Researcher: The target is a bacterial cupin domain-containing protein: MTTSTEGRTVTDSASDDGRPAVVLHASEITPRQRGGGARTIPLVSQQVGAKDFLNGITMFAPGSAIPEHIHNCDESVLILKGSAVAHIDGKQYPVSVGDNSFIPAGIQHFFHNTSETEELHIFWTYASTDATRTVIATGVTTRIDEEHGTNIA

The starting design is a 68-residue minibinder: NEEEEKEEERRMLQYMLMEVSMMDQIVQEMLDAVEKETGDEELMKMLREMLEMLEEIREMLRKMLAKQ

Modelled complex:
């Protein structure tokens, strides 16, 4: 018997391999504090049965950014709220609500919330449940699911 | 002039705030790694103290920007 977790509605459905569809209610999930004014709501993960991708929402306080990094898989980043400057491969691209960045594996990037007053919310998707982040400044690689507390191993 | 100096100060404060937010996240990752790999209590205490200082600096910078 699987215990329901925060913000989940597990349906009566099941795929061929016994994985039910799940509705994830972001407003009912406690954000994970990431430091530096960033908070993350993990959504799709192996913990809910995903095999092929991860996604979630990260919220940035005014003026904050995460360190420049790369991934081992493709990433999609949609702006849900606010605006930012996307730093991609050393160049700057202003982005706002509805804009989507496609970032292949190995491309250095980060997003900077340049607003002095408003939060930035991004919706990210990694094209692998084995997605990693390597921070350029430190050379340290971590699994995304471990960073978010959604790993199953 | 005074307007140019204020704008330069604003840009400097914005840059410092961005950098401090990035440093905060790096230190948080270091703390997480130490906790997972060794559990070295003395090092974890030092890293938590660094996080507290970074948060104080972030708040000071935010207040300085608000006064602009």
């Amino acid at each position: 018997m699987t215990t329901s977790t925060e913000g989940r509605t597990v349906t009566d459905s099941a795929s061929d391999d016994g994985r039910p569809a799940v509705v994830l209610h972001a407003s009912e999930i406690t954000p994970r504090q990431r430091g530096g004014g960033a908070r993350t709501i993990p959504l799709v993960s192996q913990q809910v049965g995903a095999k092929d991708f991860l996604n979630g929402i990260t919220m940035f306080a005014p003026g904050s950014a995460i360190p420049e990094h790369i991934h081992n898989c493709d990433e999609s980043v949609l702006i849900l709220k606010g605006s930012a400057v996307a730093h991609i491969d050393g160049k700057q691209y202003p982005v706002s609500v509805g804009d989507n960045s496609f970032i292949p594996a190995g491309i250095q990037h980060f997003f900077h919330n340049t607003s002095e007053t408003e939060e930035l919310h991004i919706f990210w998707t990694y094209a692998s449940t084995d997605a990693t982040r390597t921070v350029i400044a430190t050379g340290v690689t971590t699994r995304i699911d471990e960073e978010h507390g959604t790993n199953i191993a | 002039n005074e307007e140019e100096e204020k704008e330069e100060e604003r840009r400097m404060l914005q840059y410092m705030l961005m950098e401090v937010s990035m440093m905060d996240q790096i230190v948080q990752e270091m703390l997480d790694a130490v906790e997972k790999e060794t559990g070295d209590e003395e090092l974890m205490k030092m890293l938590r103290e660094m996080l507290e200082m970074l948060e104080e600096i972030r708040e000071m910078l935010r207040k300085m920007l608000a006064k602009q």

Where does it sit?

Modeller: Its first helix lies across the target's loops at Gly36 and Gly63 to Pro67, reaching strand residues Phe110 and His112, with Glu116 toward one end. All structures and effects on binding here are computed, reflecting a model's judgment of the interface rather than measurement.

Researcher: What does Met22Phe do, in the binder's first helix?

Modeller: It is computed to be strongly unfavorable. Met22 nestles against the target's Ala65, Ile66, Pro67 and Phe110, and the mutant has no reliable placement. A rigid ring probably cannot fit where the flexible chain does.

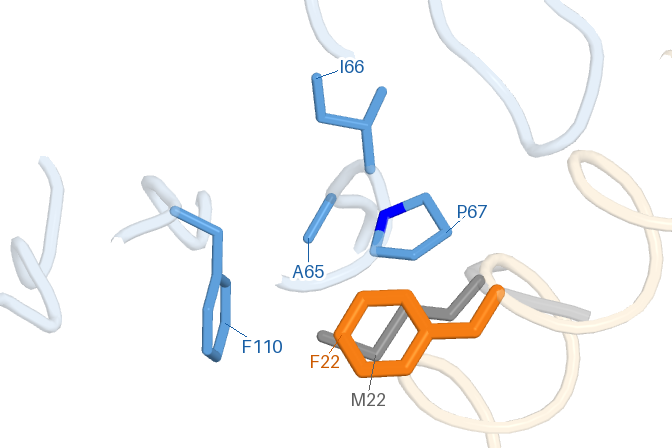
Met22Phe beside Ala65, Ile66, Pro67 and Phe110, with the old side chain gray, the new one orange and target residues blue. Each close-up shows one of several predicted models, with close polar atoms joined by dashes; the description keeps to bonds found in a majority of the models.

Researcher: And Lys36Tyr, farther along that helix?

Modeller: It scores level with the parent, the best design so far, so Lys36 stays. A salt bridge to the target's Glu146 gives way to packing and hydrogen bonding with His148, apparently an even trade.

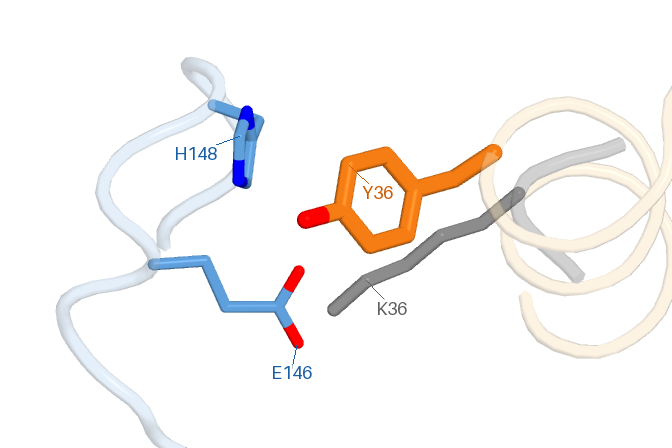
Lys36Tyr with the target's Glu146 and His148.

Researcher: What about Gln28Phe?

Modeller: This swap is expected to help, and it carries forward. Gln28 only grazes the target's Arg34, whereas phenylalanine lies against Gln33, Arg34 and Gly35. Covering that strand with a broad ring seems to outweigh losing the binder's Lys36 salt bridge.

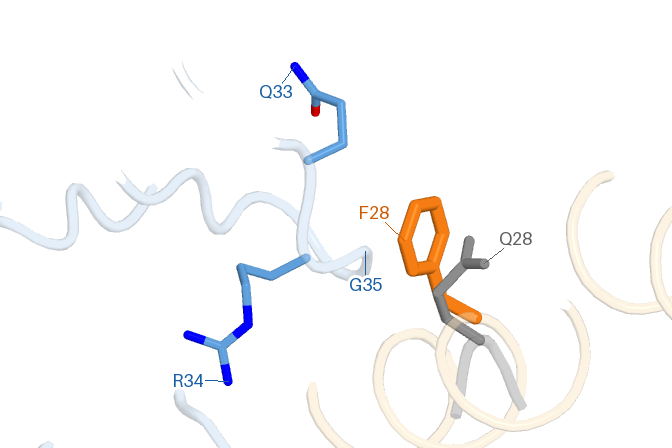
Gln28Phe with the target's Gln33, Arg34 and Gly35.

Researcher: How does Arg10Pro fare?

Modeller: It scores below the parent. Arg10 forms a salt bridge with the target's Glu116, while proline makes no lasting contact. Proline also lacks the backbone hydrogen a helix needs, which may add to the cost.

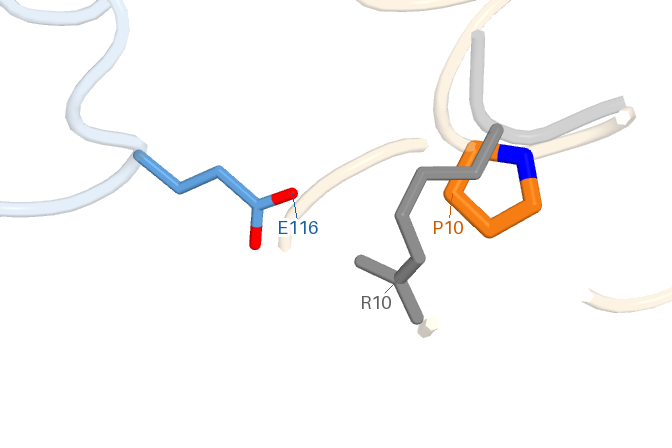
Arg10Pro with the target's Glu116.

Researcher: And Met22Leu?

Modeller: It is expected to hurt badly. The packing against the target's Ala65 to Pro67 and Phe110 gives way to an uncertain placement. Leucine is similarly sized and hydrophobic but branched, so shape seems to matter here.

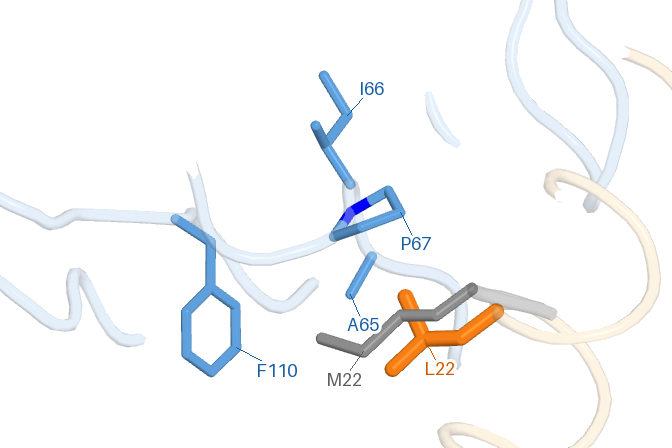
Met22Leu with the target's Ala65, Ile66, Pro67 and Phe110.

Researcher: What happens with Ser21Gly?

Modeller: The mutant scores far below the parent. Ser21 fits against the target's Gly36 and Ser64 and hydrogen-bonds to the Ala65 backbone. Glycine keeps only a faint touch on Gly36, and may loosen the helix too.

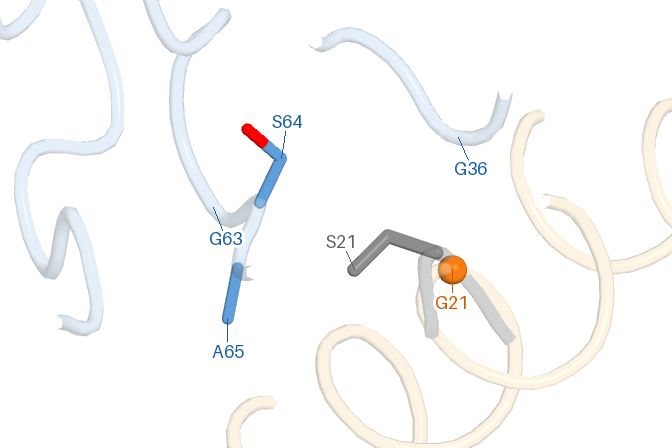
Ser21Gly with the target's Gly36, Gly63, Ser64 and Ala65.

Researcher: And Ser21Leu together with Phe28Ser?

Modeller: The pair is computed to be highly unfavorable, with no dependable docking. Leucine cannot make serine's hydrogen bond and may crowd the target's loops, while Phe28Ser removes the ring from Gln33 to Gly35. Either could be responsible.

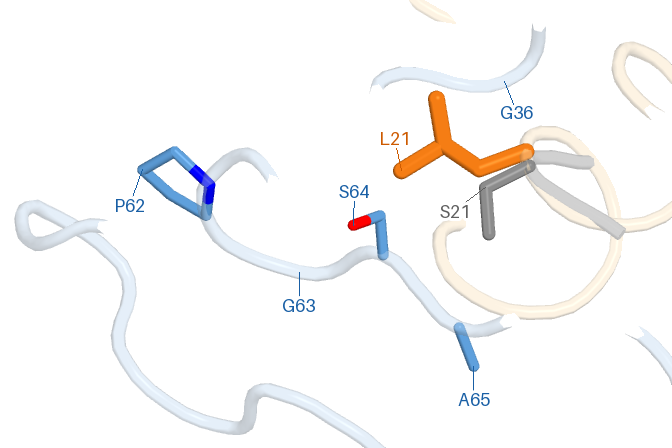
Ser21Leu with the target's Gly36 and Pro62 to Ala65.

Researcher: What does Gln25Tyr do?

Modeller: It scores above the parent and replaces it. Gln25 rests on the target's Gly35, Ile66 and Pro67. Tyrosine keeps the latter two and adds packing and a hydrogen bond with Arg34, although the binder's Glu29 loses its salt bridge to that arginine. Linking strand and loop may be the benefit.

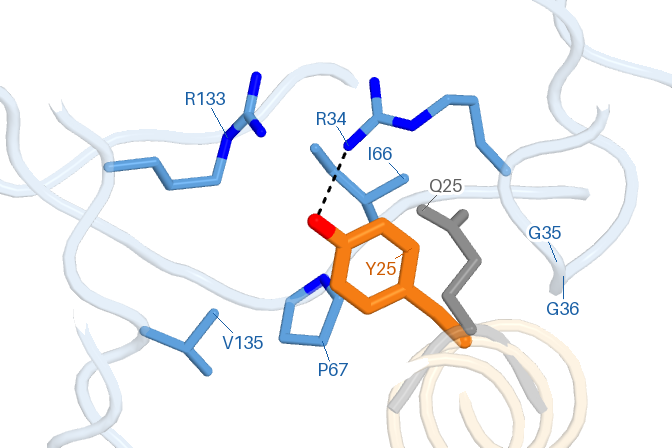
Gln25Tyr among target residues including Arg34, Gly35, Ile66 and Pro67.

Researcher: What about Leu65Ile, in the binder's second helix?

Modeller: It is computed to be neutral, so Leu65 stays. Both side chains lean on the target's Glu116, suggesting that branching matters little there. The binder's Ser21 loses its hydrogen bond without an evident penalty, so that bond alone may not explain serine's value.

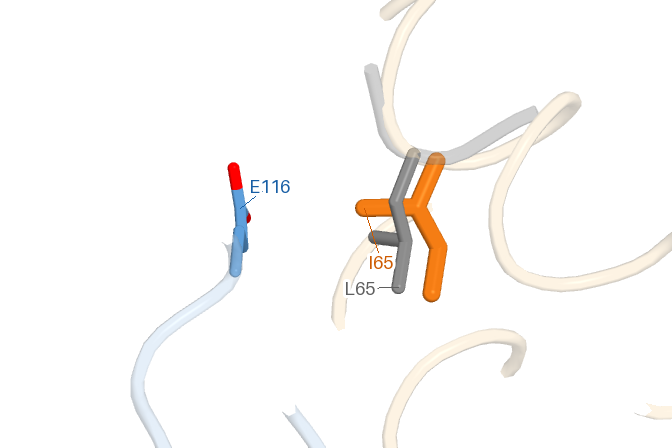
Leu65Ile with the target's Glu116.

Researcher: And Arg10Pro on the present parent?

Modeller: Again it is expected to hurt. The salt bridge to the target's Glu116 disappears, and this time so does the hydrogen bond from the binder's Gln14 to that glutamate.

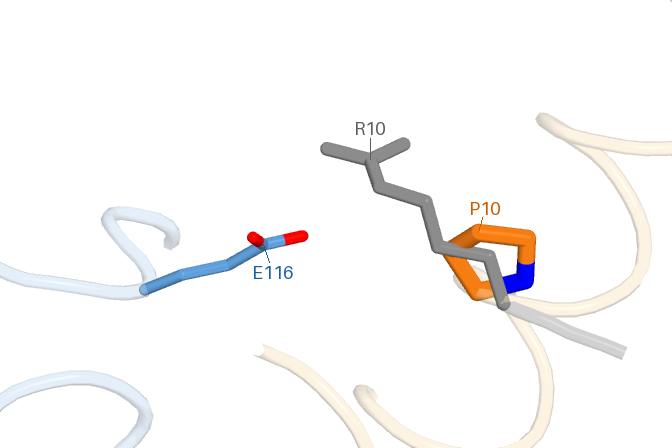
Arg10Pro with the target's Glu116.

Researcher: How do Leu17Lys and Met18Thr do together?

Modeller: They score below the parent. Lysine trades packing on the target's Gly63 for a Glu116 salt bridge and a hydrogen bond to the Pro62 backbone. Threonine hydrogen-bonds to His112 and the Gly63 backbone but loses methionine's contact with Phe110. Polar groups pay to shed water, so the new bonds may not repay the lost hydrophobic packing, though neither swap is isolated.

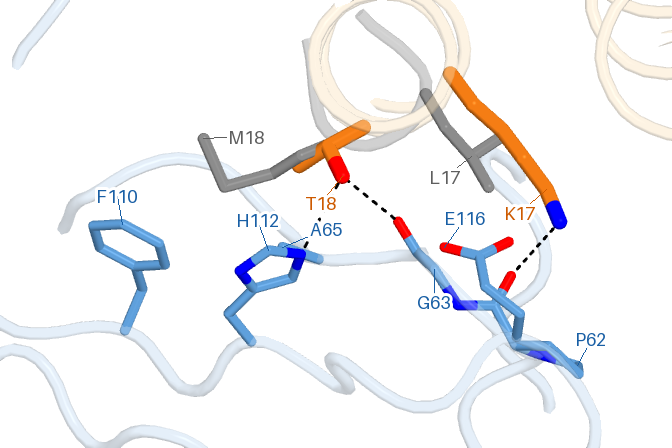
Leu17Lys and Met18Thr among target residues including Pro62, Gly63, Phe110, His112 and Glu116.

Researcher: And Tyr25Asn with Asp32Asn?

Modeller: Little change is expected, and the parent stays. Asn25 still meets the target's Ile66 and Pro67 and hydrogen-bonds to Arg34, through that residue's backbone. Asn32 gives up aspartate's slight contact with His148 and Thr150. Reaching Arg34 may count for more than having a ring, although the pairing blurs that inference.

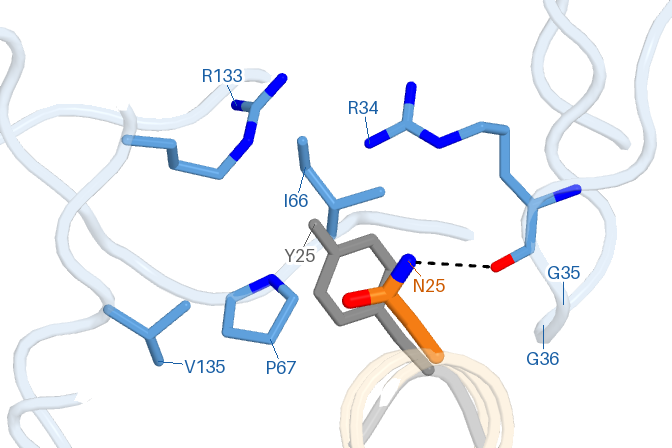
Tyr25Asn among target residues including Arg34, Ile66 and Pro67.

Researcher: What about Met18Ser with Met22Gln?

Modeller: This mutant is computed to be unfavorable. Ser18 keeps the target's His112, and Gln22 keeps Ala65 to Pro67, but neither retains Phe110, and the binder's Ser21 loses its hydrogen bond. Unbranched glutamine appears to fit methionine's space, but the polar pair probably covers this hydrophobic patch poorly.

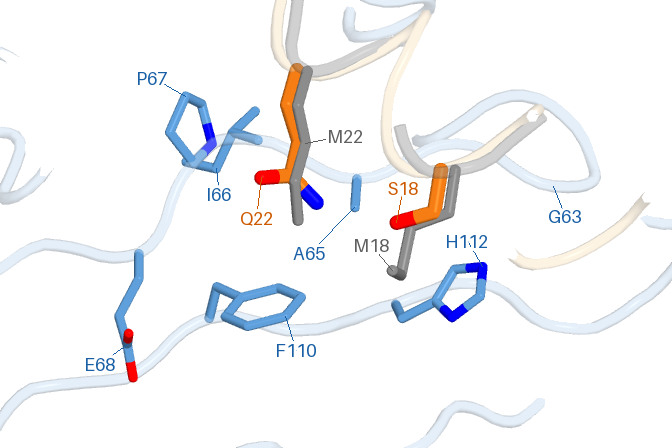
Met18Ser and Met22Gln among target residues including Ala65 to Pro67, Phe110 and His112.

Researcher: And Ser21Thr with Ile26Trp?

Modeller: Together they are expected to hurt greatly. Threonine stays against the target's Gly36 and Ser64 but loses the Ala65 hydrogen bond. Tryptophan keeps Pro67 and Thr138 and adds Val135 and Ala137. Meanwhile the binder's Met22 leaves Phe110 and its Gln14 stops bonding to Glu116, so extra bulk at either position may shift the helix.

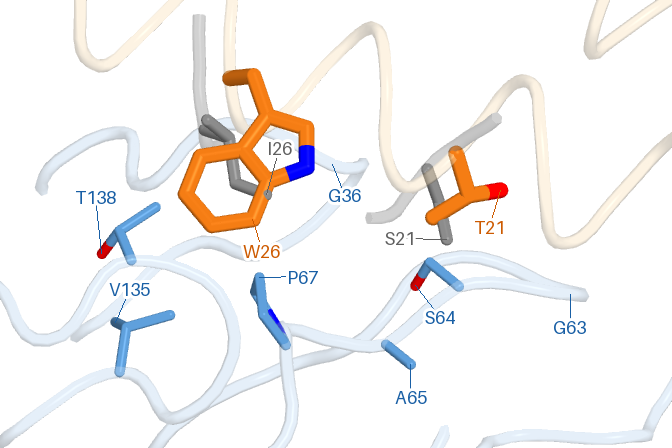
Ser21Thr and Ile26Trp among target residues including Gly36, Ser64, Ala65, Pro67, Val135 and Thr138.

Researcher: What do Arg58Met and Arg62Met do in the second helix?

Modeller: The pair is computed to be favorable and is kept. Position 58 only brushes the target's Gly36 and Gly37 before and after, and position 62 has no stable contact either way. The binder's Tyr25 gains packing on Gly35, but the contacts do not really explain the result or single out either swap.

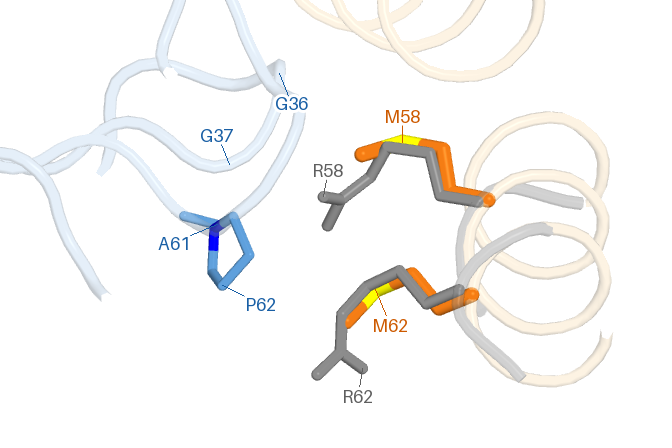
Arg58Met and Arg62Met with the target's Gly36, Gly37, Ala61 and Pro62.

Researcher: And Asp24Ala?

Modeller: It scores about even with the parent, so Asp24 stays. Aspartate sits against the target's Gly36 and hydrogen-bonds to its backbone, while alanine only skims Gly35 and Gly36. The binder's Met58 moves into contact with Gly36, perhaps compensating.

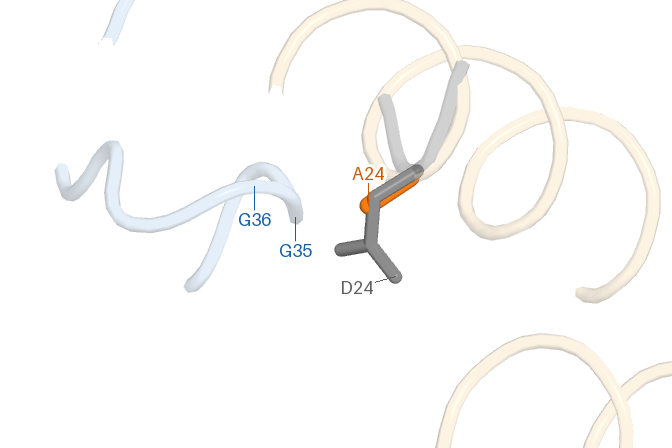
Asp24Ala with the target's Gly35 and Gly36.

Researcher: Which design comes out best overall?

Modeller: The one carrying Gln25Tyr, Gln28Phe, Arg58Met and Arg62Met, which scores far above the start with a confidently predicted interface: NEEEEKEEERRMLQYMLMEVSMMDYIVFEMLDAVEKETGDEELMKMLREMLEMLEEIMEMLMKMLAKQ

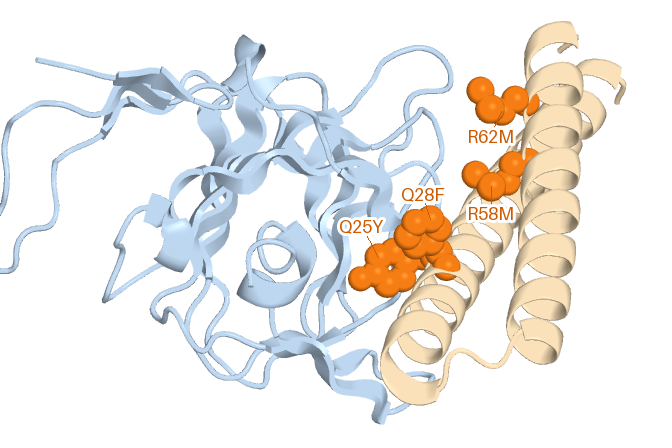
The final complex, with the target pale blue, the binder pale orange and side chains that differ from the start as orange spheres.

Researcher: So what does this target want from a binder?

Modeller: The predictions favor a helix centered on slender, hydrophobic Met22, against the target's Ala65 to Pro67 and Phe110, and small Ser21, between the Gly36 and Ser64 loops. Paired swaps suggest keeping the binder's Leu17 and Met18 hydrophobic and its Ile26 modest in size.

At one end, they favor Arg10 facing the target's Glu116. At the other, they favor an aromatic ring at binder position 28, over the target's Gln33 to Gly35, and a side chain at 25 that hydrogen-bonds to Arg34 while touching Ile66 and Pro67. Methionines at binder positions 58 and 62 are favored as a pair, while 24, 36 and 65 tolerate the swaps tried.

They disfavor proline at 10, phenylalanine or leucine at 22, glycine and possibly anything larger than serine at 21, and trading the packing on the target's Phe110 for polar contacts.